The target was magnesium-chelatase subunit D from Corynebacterium, possibly a single domain of it.

Target sequence: MRGSIRRGSEANLVVFLVDASGSMAARDRLSAVTGAIMSMLTDAYQRRDKVAVITIHGSEATVVLPPTRSITIAARRLADVKTGGRTPLAAGLDKAYELITREHYREPGRRAILMCLSDGRANGKGGLAAAEAAARRIARRGLAGSVVIDCERQGRVRLGLASRLAAYLHAPCVRLDELSADNLGGVIKTLS

Starting binder: MSDIELLIRIIIAIIRVIYRLWREFFRRTGGDGAEINRLMQKIISKEADKAVEELKREIREEQ

Predicted structure:
Amino acid sequence: MRGSIRRGSEANLVVFLVDASGSMAARDRLSAVTGAIMSMLTDAYQRRDKVAVITIHGSEATVVLPPTRSITIAARRLADVKTGGRTPLAAGLDKAYELITREHYREPGRRAILMCLSDGRANGKGGLAAAEAAARRIARRGLAGSVVIDCERQGRVRLGLASRLAAYLHAPCVRLDELSADNLGGVIKTLS
Amino acid sequence: MSDIELLIRIIIAIIRVIYRLWREFFRRTGGDGAEINRLMQKIISKEADKAVEELKREIREEQ
Repeated sequence: MRGSIRRGSEANLVVFLVDASGSMAARDRLSAVTGAIMSMLTDAYQRRDKVAVITIHGSEATVVLPPTRSITIAARRLADVKTGGRTPLAAGLDKAYELITREHYREPGRRAILMCLSDGRANGKGGLAAAEAAARRIARRGLAGSVVIDCERQGRVRLGLASRLAAYLHAPCVRLDELSADNLGGVIKTLS
Repeated sequence: MSDIELLIRIIIAIIRVIYRLWREFFRRTGGDGAEINRLMQKIISKEADKAVEELKREIREEQ
């Protein structure tokens, strides 16, 4: 088989949706996203990739980093991102849908993944129902894969928002509190 | 190293694993999002566990 798939023709779009509704924990998530973006954009093999960041803070969802390949632009835009407030998760998902759809129209060959970072807090009444509709629309459209990173810390009553969001997106959910548990980690499962 | 710094490094490691797996499965499936999600669901937790354990080892060696 001699299909000529050129390495340089593969280009990706990584869209981060960061729930910035808390103050201290949201800053840490933004710092982690920033570090991951710097790592991705520094890799010369991946220099055609674009990253974008949408935050949910205050009263609205904001595209704080429009799609870019530029480390310099990313560093500048992400250094001063605001946190706090309460914004419905649906608004962030709607922004992600719009951005992914528009980028697909502009560059149909650019493959998209949506990474949602959430600490599991519900935002307001009816917000979860609107979030379901928004997430299902993303899944139905099929222009992006999705993954939810559940950042809810161990030792609190879990609200399950991140797991429910992942279900609505038909997407995997990675729970950070399970990864930090030492006593019953994945090693023990090899015995069964 | 502070608890906050560790958390940030863990999240970065997880994002990198997700990105690597997604690219690999996109290549395998030709871009079928549902199939990619299904494949990722099977192994993502195990790969994430491995990455976190490797990170913890690296941190101990930095001492």

All structures and effects on binding described here were computed, not measured, and may be mistaken.

## Variant 1: Tyr19Trp

Tyr19, on the binder's first helix, lay against the target's Val14, Met40 and Met115 and hydrogen-bonded to its Asp49. With tryptophan there, the variant ranked level with the starting design, which remained the incumbent. The indole reached the target's Asn12 and Ile113 but lost the hydrogen bond, so added packing may have offset the polar loss.

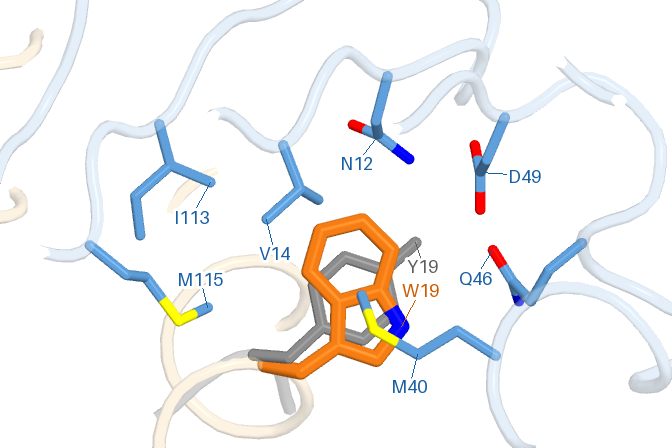
Tyr19Trp near the target's Val14, Met40, Asp49 and Met115, with the old side chain gray, the new one orange and target residues blue. Only one of the repeated predictions is pictured each time, with dashes for its possible hydrogen bonds; only those that persist from model to model count as bonds in the text.

## Variant 2: Leu7Phe

Leu7, early in the first helix, only grazed the target's Arg153 and Leu176. Phenylalanine left the ranking essentially unchanged. Its ring settled against both residues and the target's Asp28, but this partly charged patch apparently offered little reward for hydrophobic bulk.

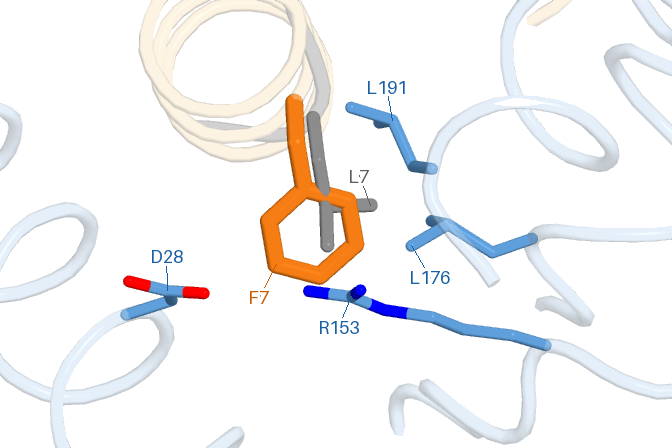
Leu7Phe with the target's Asp28, Arg153 and Leu176.

## Variant 3: Ile44Ser

On the second helix, Ile44 rested on the target's Pro172 and Val174. The serine variant ranked far worse. Ser44 found no lasting partner, and the binder's Ile11 and Met40 also lost contacts, although others formed elsewhere. A small polar group probably could not cover this nonpolar patch.

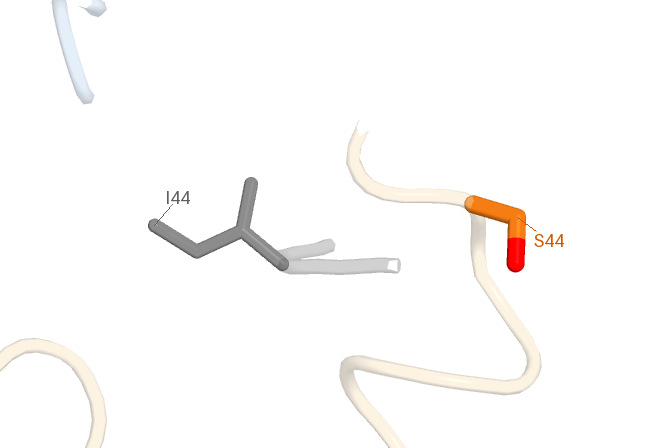
Ile44Ser, with the old binder overlaid on the new pose.

## Variant 4: Val52Ala

Val52, farther along the second helix, brushed the target's Leu179. Trimming it to alanine gave a far worse rank. Ala52 had no stable contact with the target, but losing so faint a touch hardly explained the drop.

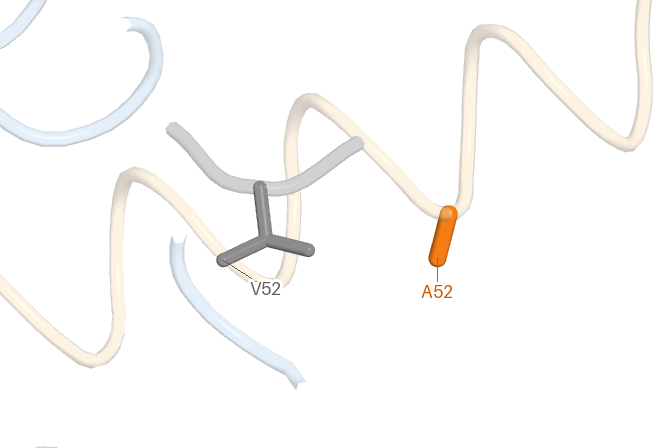
Val52Ala, with the old binder superimposed on the new pose.

## Variant 5: Ile4Val

Near the binder's amino terminus, Ile4 made marginal contact with the target's Asp28. The ranking held steady with valine. The same light touch persisted, suggesting that the missing carbon had contributed little.

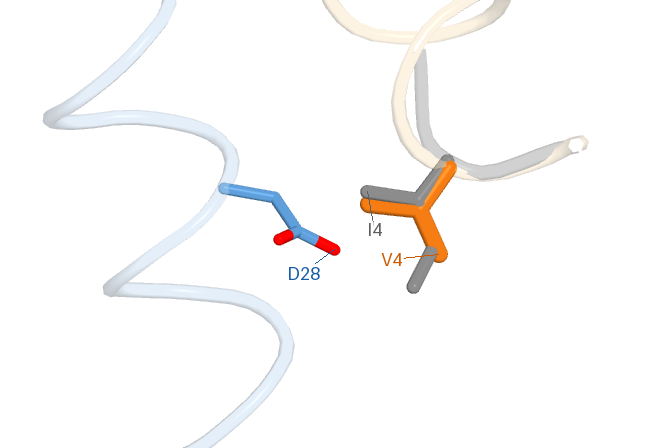
Ile4Val beside the target's Asp28.

## Variant 6: Ile44Trp

Tryptophan replaced the isoleucine that covered the target's Pro172 and Val174. This variant ranked worse, though less severely than the serine one. Trp44 kept Val174 and reached the target's Leu179 but left Pro172, while the binder's Ile15 parted from the target's Met115. Together, the two substitutions suggested a need for a nonpolar side chain of moderate size.

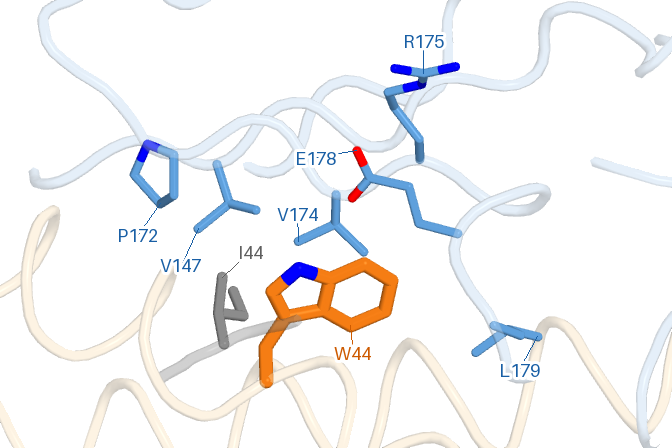
Ile44Trp with the target's Pro172, Val174 and Leu179.

## Variant 7: Ile15Gln

Midway along the first helix, Ile15 sat among the target's Phe16, Val33, Ala36 and Met115. Glutamine ranked far worse. The binder shifted, leaving Gln15 against the target's Met40 and Met115, and its Ile8 and Ile11 lost contacts too. The hydrophobic pocket likely offered an amide nothing to replace its hydrogen bonds with water.

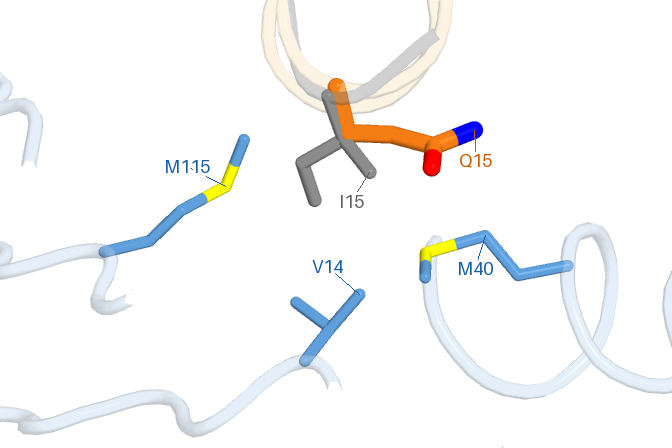
Ile15Gln near the target's Val14, Met40 and Met115, with the old binder overlaid on the new pose.

## Variant 8: Arg23Ser

Arg23, late in the first helix, hydrogen-bonded to Gln46 in a target loop. Serine ranked neither better nor worse. It merely skimmed the target's Asn12, Arg47 and Arg111, so the lost bond seemed dispensable, as bonds that compete with water often are.

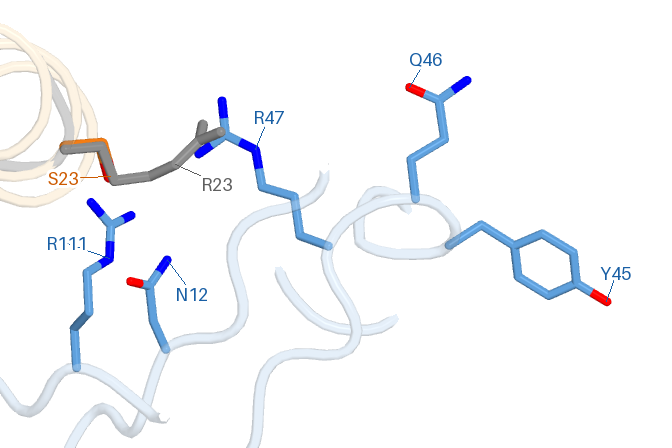
Arg23Ser with the target's Asn12, Gln46, Arg47 and Arg111.

## Variant 9: Lys56Arg

Lys56, toward the end of the second helix, had no persistent target contact. The arginine variant roughly tied with the incumbent. Arg56 lay against the target's Ala181 and Asp182 and hydrogen-bonded to the Ala181 backbone, and the binder's Asp49 and Val52 gained contacts nearby. Ordering a flexible side chain may have cost as much as these returned.

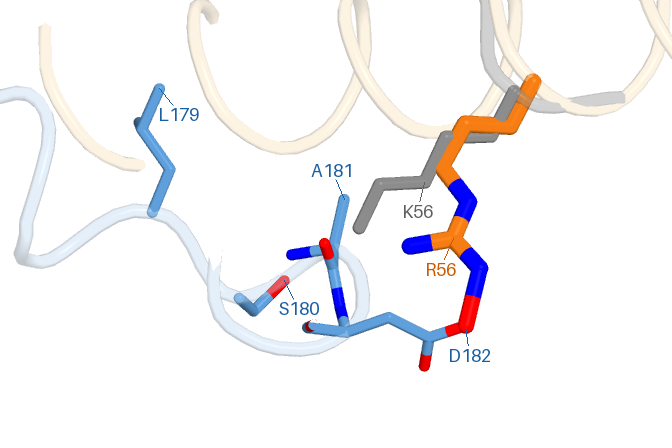
Lys56Arg beside the target's Ala181 and Asp182.

## Variant 10: Phe26Tyr

Phe26, near the end of the first helix, leaned on the target's Arg111. Tyrosine ranked better, and this variant became the incumbent. The ring kept the same partner, while a salt bridge appeared between the binder's Arg27 and the target's Glu10. The hydroxyl may have suited these polar surroundings, but no hydrogen bond from it established the cause.

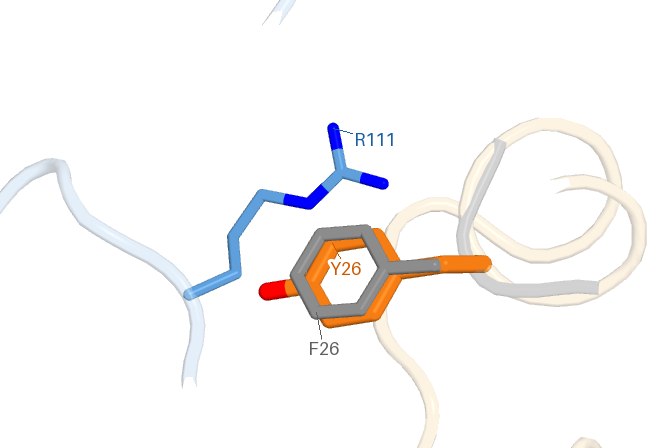
Phe26Tyr against the target's Arg111.

## Variant 11: Asp3Val

In the incumbent, now carrying Tyr26, Asp3 touched the target's Ile188 from the start of the first helix. Valine made no appreciable difference to the rank. It added contact with the target's Leu184, but gains elsewhere came with losses at the binder's Ile12 and Ile14 and of the Arg27 salt bridge. These changes may have cancelled out.

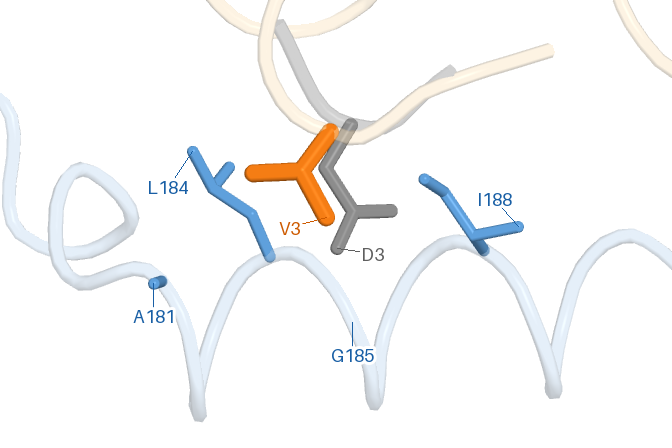
Asp3Val with the target's Leu184 and Ile188.

## Variant 12: Asp3Glu

The same aspartate beside the target's Ile188 was lengthened to glutamate. Again the ranking stayed about even. Glu3 retained that contact, and the Arg27 salt bridge disappeared once more. Neither the chemistry at position 3 nor that bridge seemed to matter much.

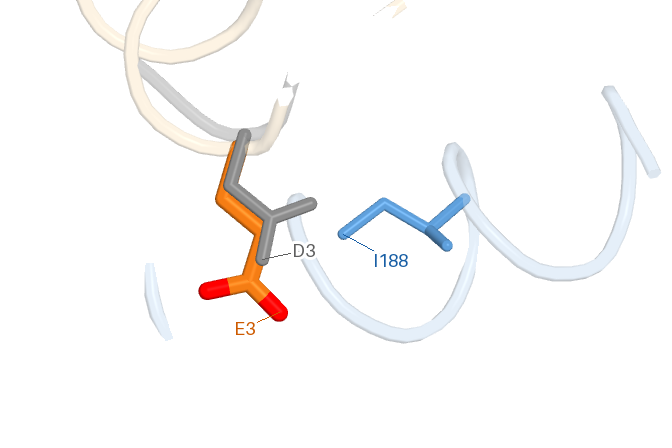
Asp3Glu next to the target's Ile188.

## Variant 13: Ile4Val

Ile4, still barely reaching the target's Asp28, was shortened in the Tyr26 background. The result was on a par with the incumbent. Val4 grazed the same residue, consistent with a peripheral role.

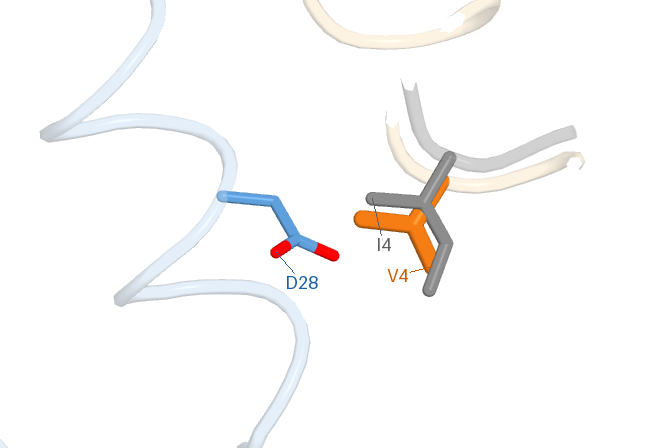
Ile4Val near the target's Asp28.

## Variant 14: Ile15Phe

Phenylalanine took the place of Ile15 in the pocket lined by the target's Phe16, Val33, Ala36 and Met115. The variant ranked far worse. Its ring exchanged Met115 for the target's Leu117 and Ile149, the binder's Tyr19 lost some packing, and its Arg23 came close to the like-charged Arg47 of the target. Since both glutamine and phenylalanine fared badly, the pocket appeared to select for shape as well as hydrophobicity.

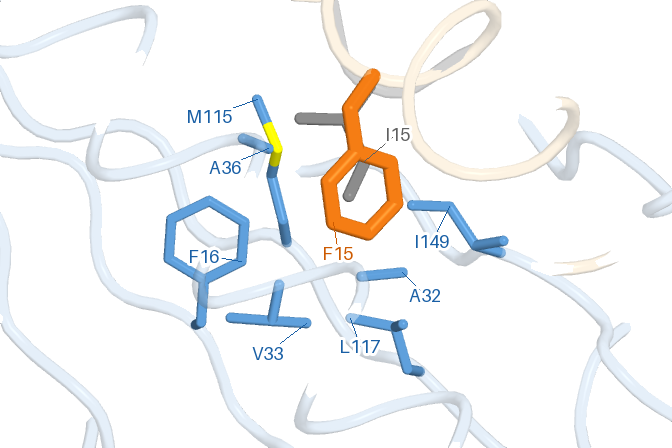
Ile15Phe among the target's Phe16, Val33, Ala36, Met115, Leu117 and Ile149.

## Variant 15: Ile18Lys

From the first helix, Ile18 pressed on Met115, Val147 and Ile149 in the target's strands. Lysine brought a far worse ranking. The binder adopted a different pose, with Lys18 against the target's Ala32 and Gly35. Burying an unpaired charge in the original site was presumably too costly.

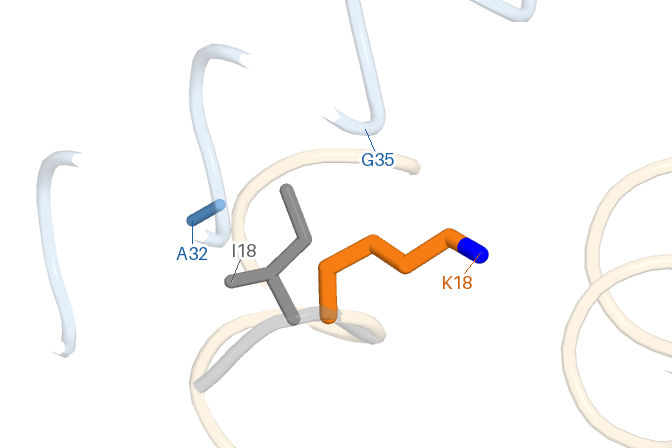
Ile18Lys near the target's Ala32 and Gly35, with the old binder superimposed on the new pose.

## Variant 16: Trp22Met

Trp22, a helical turn beyond Ile18, contacted the target's Asn12, Arg111, Ala112 and Ile113. Methionine ranked better, giving a new incumbent. Met22 kept Ile113 and moved onto the target's Gly145, Ser146 and Val147, while several neighboring binder contacts rearranged. A slender, flexible side chain probably fitted these strands more comfortably than the rigid indole.

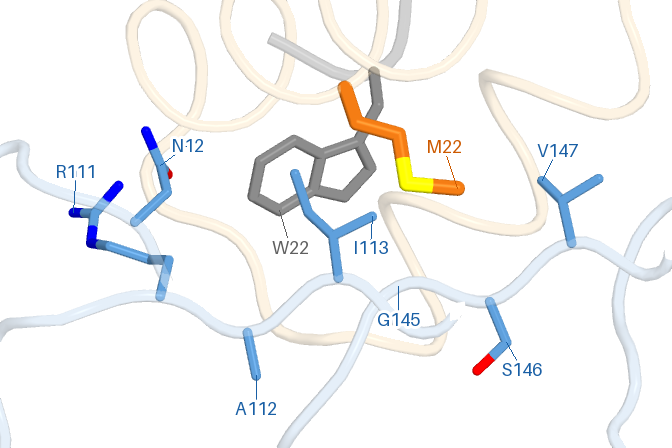
Trp22Met with the target's Arg111, Ile113, Gly145, Ser146 and Val147.

## What the predictions favored

The best design, Trp22Met/Phe26Tyr, ranked far better than the start and had a confidently predicted interface.

Final binder: MSDIELLIRIIIAIIRVIYRLMREFYRRTGGDGAEINRLMQKIISKEADKAVEELKREIREEQ

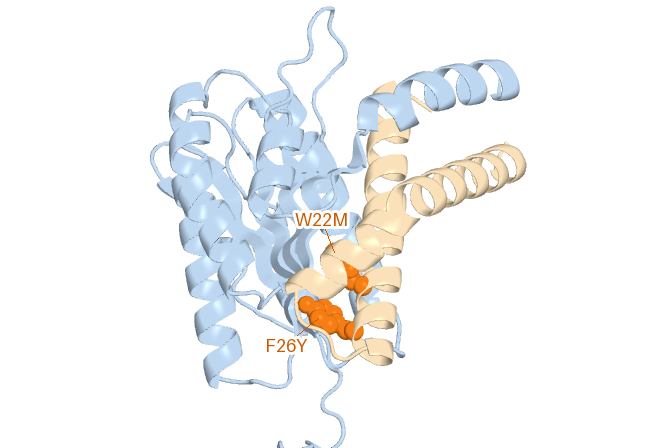
The final complex, with the target pale blue, the binder pale orange and the mutated side chains as orange spheres.

The predictions favored an aliphatic core on the binder's first helix, with Ile15 in the pocket around the target's Phe16 and Ile18 over its Met115, Val147 and Ile149. Ile8, Ile11, Ile12 and Ile14 extended that surface, though they were never varied. Farther along, flexible methionine was preferred at position 22, either tyrosine or tryptophan served at 19, and tyrosine was preferred at 26. In the final model, Tyr26 occupied ground vacated by Trp22 and hydrogen-bonded to the backbone of the target's Ala112 and Gly145.

On the second helix, the predictions favored keeping the branched, nonpolar Ile44 and Val52, although Ile44 was not among the final model's contacts. They disfavored polarity or aromatic bulk at 15, charge at 18, a much smaller or larger residue at 44, and trimming at 52. Positions 3, 4, 7, 23 and 56 tolerated the mutations tried, but extra contacts there brought no predicted gain in binding.